Side-chain changes in an antibody Fv against a sigma-70 family factor

The antibody covered a largely helical surface, rich in aromatic and polar side chains, on a sigma-70 family RNA polymerase sigma factor from Bacillaceae. Nothing here was measured: all structures and binding outcomes were predictions.

Target: MTNVRETILEWFYLYSNDVYNFLVYYTCTTDVEDLVQEVFIKAGRGLHSYKNQSSPKTWLFTIARNTAIDKARKKETKISKNSTTFDERFWEQQT

Starting antibody: VH: QVQLVQSGAEVKKPGASVKVSCKASGYLFEFYAIHWVRQAPGQRPEWMGWIQLALGKTKYSQKFQDRVNLTRDTSASTVFMELINLRFEDTAIYYCIRDPGFTPWGQGTLVTVSS VL: EIVLTQSPLSLPVTLGQPASISCRSSQDLVHSFGGSYLNWFQQRPGQSPRRLIYKASIRDSGVPDRFSGSGSGTDFTLRISRVEAEDIGVYYCMQDLNLIPTFGQGTRLEIK

The two are predicted to dock like this:
């Protein structure tokens, strides 16, 4: 327990911005803070299965991708036609 | 070892186009985007756009959106930046950069526009 | 657009002495869950930029410990505790909040 919590807190410190950026690229929206939290929760739950075959960052990205896919499937079940819409306020400020 | 290797330097006339390649190795291509920036002599880097590699989504700087096109060839782990209707002020070193992390940068491709 | 303003733009330093470079952002660079989206890059003459610091204060792998970053929100500092000859070059701050990066003007570090 304590070792898992310490590991996940360290990984959050080192990698949370990278996980956030990946999720924005992958989902096409900046509304991903809950997904970031979910990724690290899942990493903690699955840490016992992590065998160091990949870097911690790569493993976190794999969890993040799978988490995003699962959310997209739930959105697809709700028959959403705007699944690819970006947050235009974010992009409007940059153009 | 993560590397971005760009195509070689180019000399072009005004009005021509250039296509710069950036080949990625040493990482899982699907998890990343590639940014393109350019750096004119003595100037700060200037962002041109990004391409997300898994889904092919792109975003372009407003300054460049009418002249730049980013594409990818996932089977070759390569991205391409094409800039059309070249002007003298397009003379710069063009870099591809991996994100998340904004590292590594490619070695840069000098594009010189001269008559 | 998030504007980054560096100071100084030119920094002559005696070898072995400390150096500090400031970067001020027009907007807060922090998300609710964590650290600042502020990065520091070193560009040696004739080379592509190299990341030194990310998340405002985390040294990248292989970066000497004489480099440190500090600050949060809108005000950030890169510090070199003892300048060495290989530190000559231009230093940029860069923000990557919301995936559209912008760069500071650069600080040219030279040995006087």
């Amino acid at each position: 327990m304590t070792n898992v919590r310490e590991t996940i807190l360290e990984w959050f410190y080192l990698y949370s911005n990278d996980v956030y950026n990946f999720l924005v690229y992958y989902t096409c929206t900046t509304d991903v803070e809950d997904l970031v939290q979910e990724v690290f929760i899942k990493a903690g739950r699955g840490l016992h299965s992590y065998k160091n075959q990949s870097s911690p960052k790569t493993w976190l990205f794999t969890i993040a991708r799978n988490t995003a896919i699962d959310k997209a499937r739930k959105k697809e079940t709700k028959i959403s036609k705007n699944s690819t819409t970006f947050d235009e306020r974010f992009w409007e400020q940059q153009t | 070892q993560v590397q971005l290797v760009q195509s070689g330097a180019e000399v072009k006339k005004p009005g021509a186009s250039v296509k710069v390649s950036c080949k990625a190795s040493g990482y899982l291509f699907e998890f990343y985007a590639i940014h393109w920036v350019r750096q004119a002599p003595g100037q700060r880097p200037e962002w041109m756009g990004w391409i997300q590699l898994a889904l092919g989504k792109t975003k372009y700087s407003q300054k460049f959106q009418d002249r730049v096109n980013l594409t990818r060839d996932t089977s070759a782990s390569t991205v391409f930046m094409e800039l059309i209707n070249l002007r003298f002020e397009d003379t710069a070193i063009y870099y591809c950069i991996r994100d998340p992390g904004f590292t590594p940068w490619g070695q840069g491709t000098l594009v010189t526009v001269s008559s | 657009e998030i504007v980054l303003t560096q100071s100084p733009l030119s920094l002559p330093v005696t070898l072995g002495q400390p150096a500090s470079i400031s970067c001020r952002s027009s907007q807060d660079l922090v998300h609710s869950f964590g650290g600042s989206y502020l990065n520091w890059f070193q560009q040696r003459p004739g080379q592509s930029p190299r990341r030194l610091i990310y998340k405002a204060s985390i040294r990248d792998s292989g970066v000497p410990d004489r480099f440190s970053g500090s600050g949060s929100g809108t005000d950030f500092t890169l510090r070199i505790s003892r300048v060495e000859a290989e530190d000559i070059g231009v230093y940029y701050c860069m923000q990557d909040l919301n995936l559209i990066p912008t760069f500071g003007q650069g600080t040219r570090l030279e040995i006087k």

Numbering ran sequentially along each chain, without an antibody scheme. Each mutant was compared with the parent, the best design up to that point.

1. Light p.Ile58Met replaced a CDR-L2 residue resting against target Tyr13 and Leu14. The result was a predicted loss, and the change was dropped. The mutant could not be placed reliably on the target. Compact, branched isoleucine may have suited this hydrophobic patch better than flexible methionine.

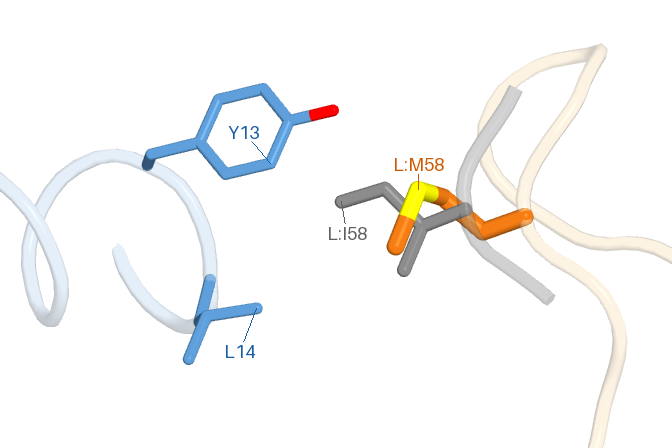
Light p.Ile58Met beside target Tyr13 and Leu14, with the old side chain gray, the new one orange and target residues blue. In every panel, a dashed line is a polar contact in that particular model; only those that persist from model to model count as bonds in the text.

2. Heavy p.Leu28Asn and heavy p.Lys59Arg altered a leucine that grazed target Thr58 and a lysine lying against target Trp91. The modelled interaction got stronger, and this mutant became the parent. Asn28 made no lasting contact, while Arg59 stayed on Trp91; heavy Leu55 reached target Tyr26, and light Phe33 reached target Val36. Arginine's flat guanidinium group may have suited the tryptophan ring, but neither change was tested alone.

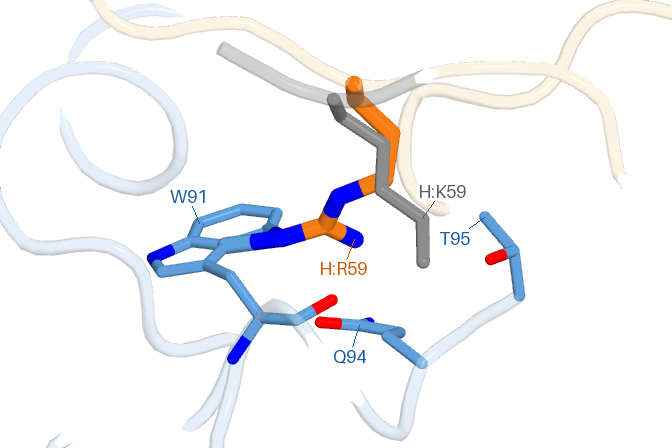
Heavy p.Lys59Arg with target Trp91, Gln94 and Thr95.

3. Heavy p.Phe31Tyr added a hydroxyl to a CDR-H1 ring nestled among target Phe22, Phe61, Thr62 and Arg65. It was predicted to be damaging and was discarded. Tyrosine kept those neighbours and hydrogen-bonded to Thr62, but heavy Trp50 and Arg59 left target Trp91, and heavy Pro100 left target Tyr25. Accommodating the hydroxyl may have cost more than its bond returned.

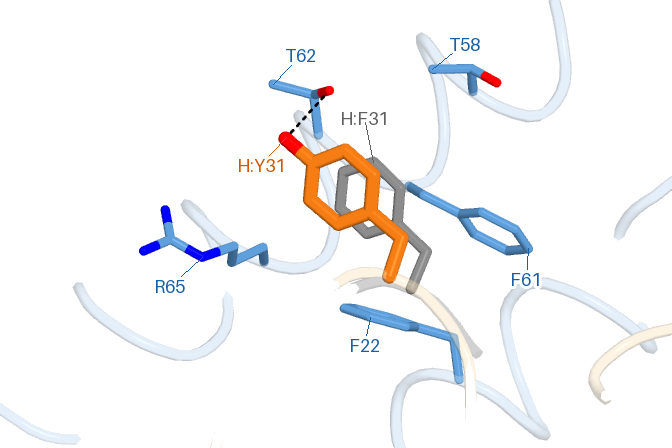
Heavy p.Phe31Tyr among target Phe22, Thr58, Phe61, Thr62 and Arg65.

4. Heavy p.Phe31Tyr, at the same aromatic cluster, was paired with light p.Leu99Gly, which removed a CDR-L3 side chain touching target Asn21, Val24 and Tyr25. A large predicted loss followed, leaving the parent in place. No dependable binding arrangement emerged. In this background, losing the leucine's packing may have compounded the tyrosine's cost.

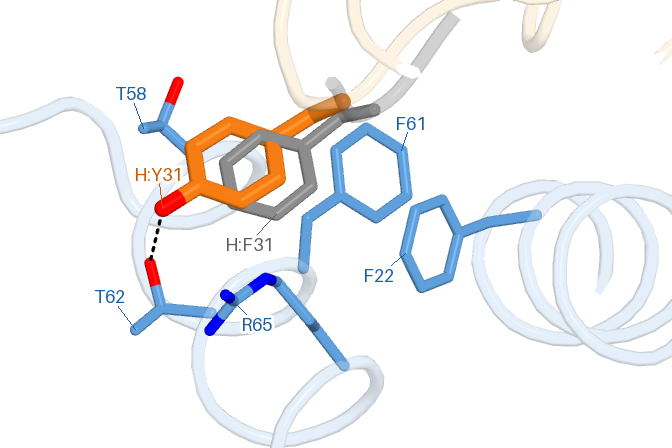
Heavy p.Phe31Tyr with target Phe22, Phe61, Thr62 and Arg65.

5. Heavy p.Arg59Ile and light p.Leu99Tyr replaced the arginine on target Trp91 and the leucine against target Asn21, Val24 and Tyr25. This mutant was predicted to bind far more weakly and was set aside. Its position on the target was uncertain. Tyrosine may have crowded the helix, although the shorter, uncharged isoleucine could also have contributed.

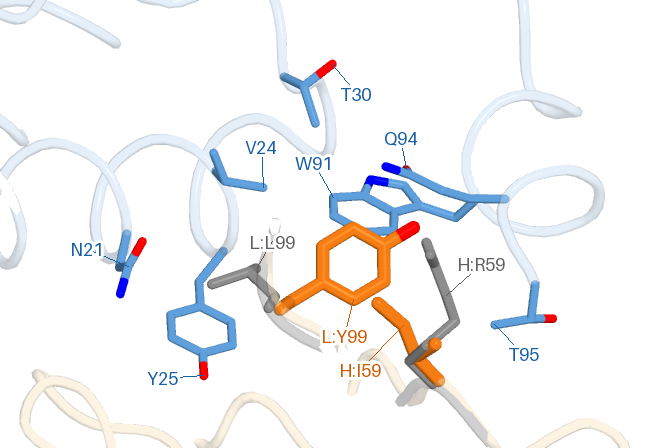
Light p.Leu99Tyr and heavy p.Arg59Ile, laid onto the earlier design's pose, with target Asn21, Val24, Tyr25 and Trp91.

6. Light p.Ile58Met and light p.Leu99Tyr together altered the contacts with target Tyr13 and Leu14 and with target Asn21, Val24 and Tyr25. The modelled interaction got much weaker, and neither change was kept. Again the complex was poorly defined. Methionine alone had cost less, which suggested that the bulky ring added a penalty of its own.

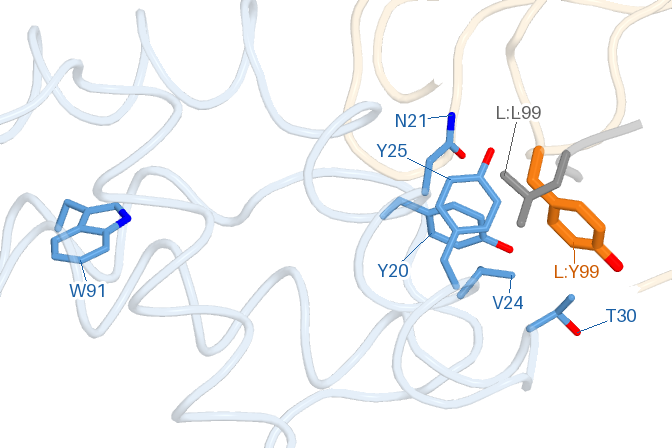
Light p.Leu99Tyr near target Tyr20, Asn21, Val24 and Tyr25.

7. Light p.Tyr54Arg changed a framework residue that only brushed target Leu14. It was predicted to be tolerated, with no clear benefit, so the parent stayed. Arginine hydrogen-bonded to the Leu14 backbone, but light Ser36 lost its bond to target Asn17, and light Lys55 lost contacts with target Phe12 and Tyr13. These effects probably cancelled.

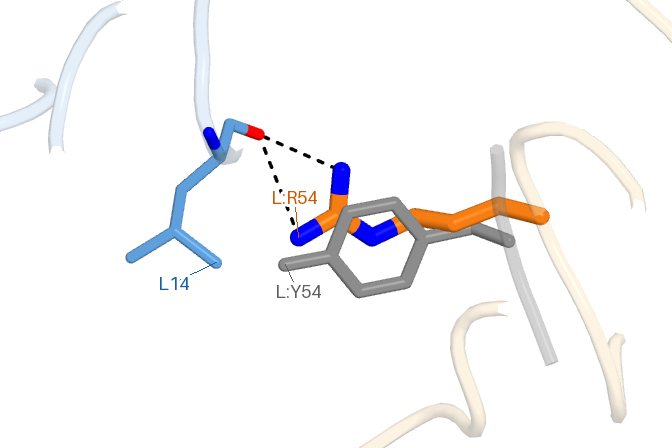
Light p.Tyr54Arg beside target Leu14.

8. Heavy p.Asp99Met replaced a CDR-H3 carboxylate that lay against target Tyr25 and hydrogen-bonded to it. The change was predicted to be advantageous and was carried forward. Methionine touched both Tyr25 and target Asn21. New hydrogen bonds joined light His31 to target Glu33 and the light Asp96 backbone to Asn21, although contacts with target Trp91 and Tyr26 were lost. Burying a charge is costly, so a nonpolar neighbour for Tyr25 plausibly outweighed the lost bond.

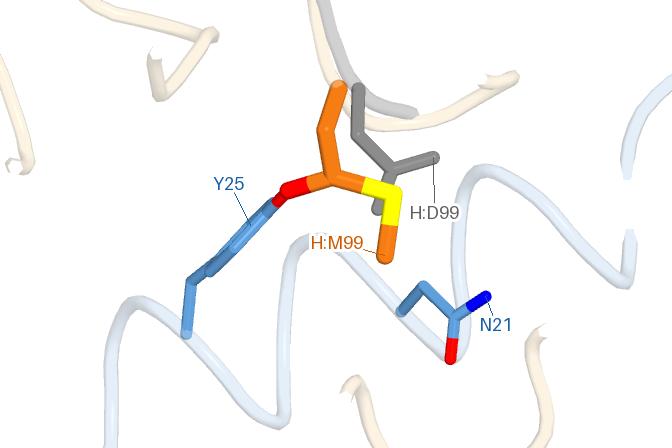
Heavy p.Asp99Met with target Asn21 and Tyr25.

9. Heavy p.Phe102Asp changed a CDR-H3 residue with no persistent target contact, while light p.Leu99Gly removed the side chain against target Asn21, Val24 and Tyr25. The pair gave a predicted gain and formed the next parent. The Gly99 backbone hydrogen-bonded to Asn21 and Tyr25. Asp102 came just within reach of target Lys57, and heavy Arg98 no longer sat near that like charge. Heavy Trp50 and Arg59 engaged target Cys28, and heavy Leu55 regained target Tyr26. Closer backbone approach and better charge balance may both have helped, but their shares were unresolved. Glycine's different showing in mutant 4 suggested that context mattered.

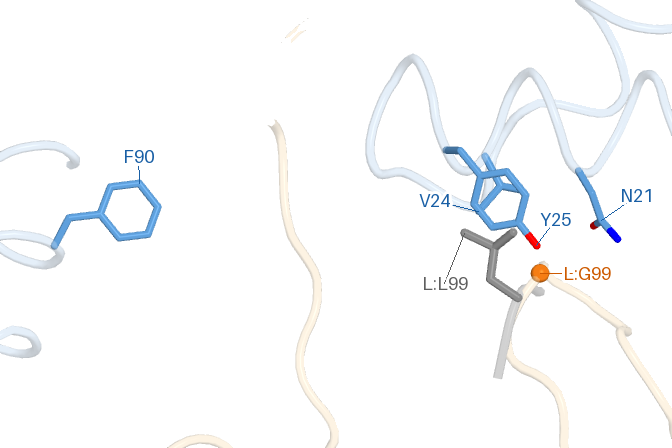
Light p.Leu99Gly with target Asn21, Val24, Tyr25 and Phe90.

10. Light p.His31Asn and light p.Pro101Leu altered a CDR-L1 histidine that touched and hydrogen-bonded to target Tyr20 and Glu33, and a proline with no regular target contact. Binding was predicted to weaken, and both were dropped. Asn31 touched only Tyr20 and made neither bond, while Leu101 remained off the target. Light Gly99 also lost its bond to target Tyr25. Asparagine may have been too short to bridge both partners, or removing proline may have loosened CDR-L3.

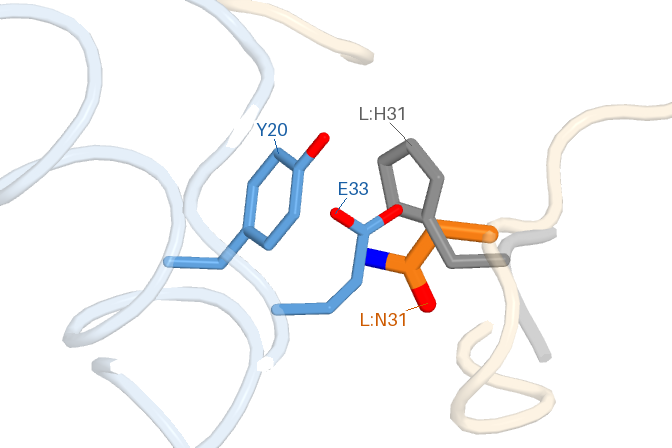
Light p.His31Asn with target Tyr20 and Glu33.

11. Light p.Gly99Thr put a branched side chain where the backbone had bonded to target Asn21 and Tyr25. It was predicted to be severely damaging, and glycine was retained. Threonine touched target Asn21, Val24 and Tyr25 but made neither backbone bond, and heavy-chain contacts with target Cys28 and Tyr26 were lost. A new salt bridge from heavy Asp102 to target Lys57 did not compensate. The side chain probably held the loop away from the helix.

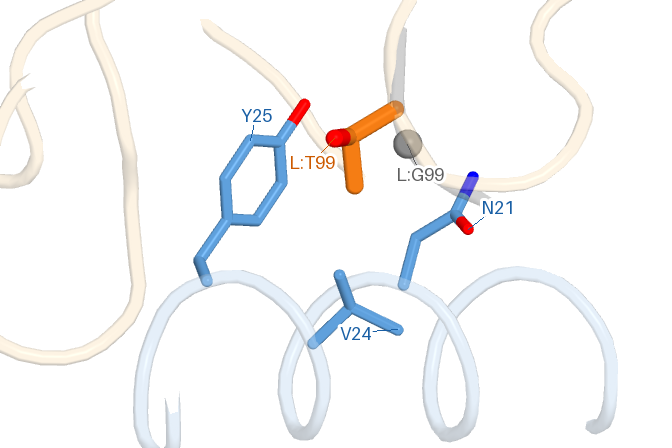
Light p.Gly99Thr against target Asn21, Val24 and Tyr25.

12. Heavy p.Phe31Asp replaced the ring among target Phe22, Phe61, Thr62 and Arg65, and light p.Gly99Ala added a methyl at the residue bonded to target Asn21 and Tyr25. The predicted loss was large, and the parent stood. Asp31 formed a salt bridge with Arg65, but the aromatic packing vanished, as did heavy Glu30's bridge to that arginine. Ala99 touched the helix yet kept only the Asn21 bond. Stripping the aromatic cluster was a likely cause, though alanine may have shared the blame.

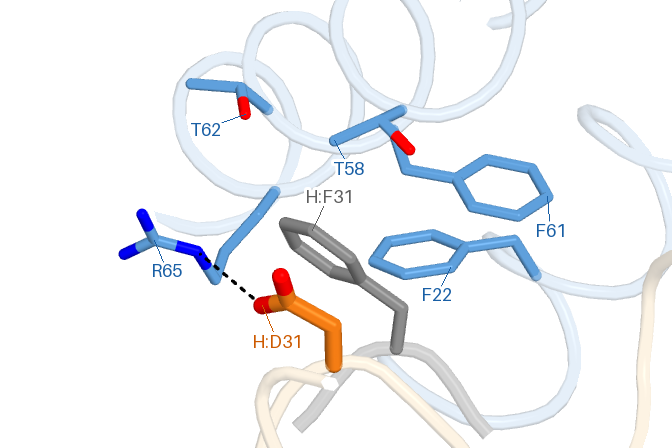
Heavy p.Phe31Asp among target Phe22, Phe61, Thr62 and Arg65.

13. Heavy p.Leu55Lys changed the CDR-H2 residue against target Tyr26, and light p.Gly99Ser again altered the glycine bonded to target Asn21 and Tyr25. The mutant was predicted to bind more weakly and was not pursued. Lysine still lay against Tyr26. Serine made extra hydrogen bonds with Asn21 but lost the one to Tyr25, as threonine and alanine had. That loss may have mattered, though the lysine's effect could not be separated.

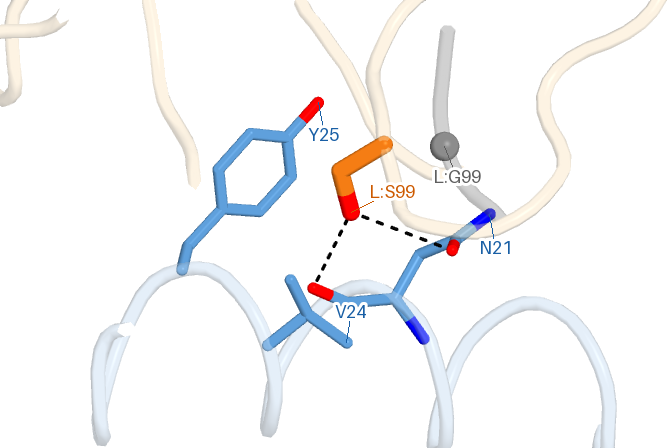
Light p.Gly99Ser with target Asn21, Val24 and Tyr25.

14. Heavy p.Gly101Phe placed a ring on a CDR-H3 residue whose backbone hydrogen-bonded to target Asp18. The modelled interaction became far weaker, so the change was abandoned. Phenylalanine reached target Asp18, Phe22 and Phe61, but the backbone bond disappeared and the antibody shifted. Heavy Ala33 and His35 lost contacts with target Tyr25, and heavy Tyr32 moved from Phe61 to Phe22. The ring apparently fitted only by displacing the surrounding interface.

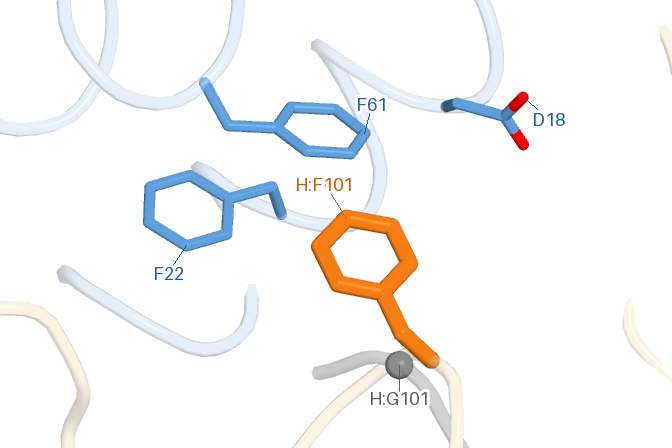
Heavy p.Gly101Phe with target Asp18, Phe22 and Phe61, the old binder laid onto the new pose.

15. Heavy p.Tyr32Leu exchanged the CDR-H1 ring resting on target Phe61 for an aliphatic side chain. A predicted loss resulted, and tyrosine stayed. Leucine made no sustained target contact, and light Phe33 left target Gln37. Leucine probably lacked the reach and flat face needed to meet Phe61.

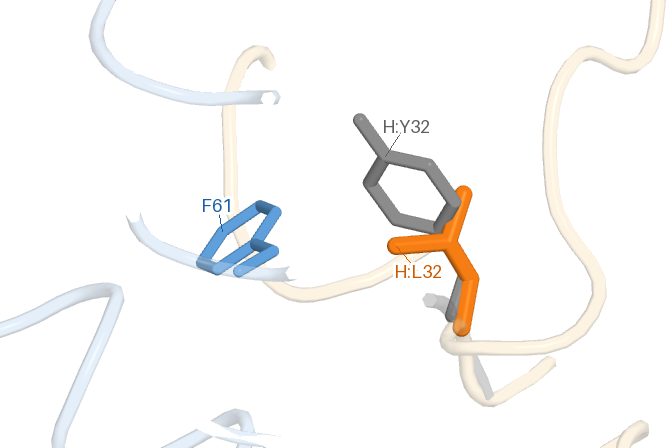
Heavy p.Tyr32Leu beside target Phe61.

Mutant 9 was the best overall, with a confidently modelled interface, and was predicted to bind far more tightly than the starting antibody. It carried heavy p.Leu28Asn, p.Lys59Arg, p.Asp99Met and p.Phe102Asp, plus light p.Leu99Gly.

Final antibody: VH: QVQLVQSGAEVKKPGASVKVSCKASGYNFEFYAIHWVRQAPGQRPEWMGWIQLALGKTRYSQKFQDRVNLTRDTSASTVFMELINLRFEDTAIYYCIRMPGDTPWGQGTLVTVSS VL: EIVLTQSPLSLPVTLGQPASISCRSSQDLVHSFGGSYLNWFQQRPGQSPRRLIYKASIRDSGVPDRFSGSGSGTDFTLRISRVEAEDIGVYYCMQDLNGIPTFGQGTRLEIK

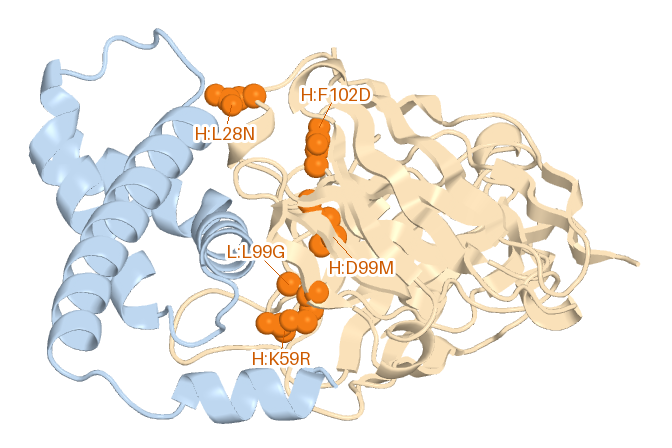
The whole final complex, with the target pale blue, the binder pale orange and side chains differing from the start shown as orange spheres.

The predictions favored aromatic cover for the target's Phe22 and Phe61 region, supplied by heavy Phe31 and Tyr32, with heavy Glu30 pairing with target Arg65. Target Tyr25 was central, preferring nonpolar heavy Met99 to aspartate amid heavy Ala33, His35, Trp50 and Pro100. In the final background, glycines at heavy 101 and light 99 were favored, their backbones bonding to target Asp18, Asn21 and Tyr25. Light Ile58 suited target Tyr13. With less certain individual credit, light His31 bridged target Tyr20 and Glu33, heavy Arg59 bonded to the target Cys28 backbone, and acidic heavy Asp102 lay near target Lys57. The predictions argued against adding side chains at either glycine, putting a hydroxyl or charge at heavy 31, or trading established packing for a single new hydrogen bond or salt bridge.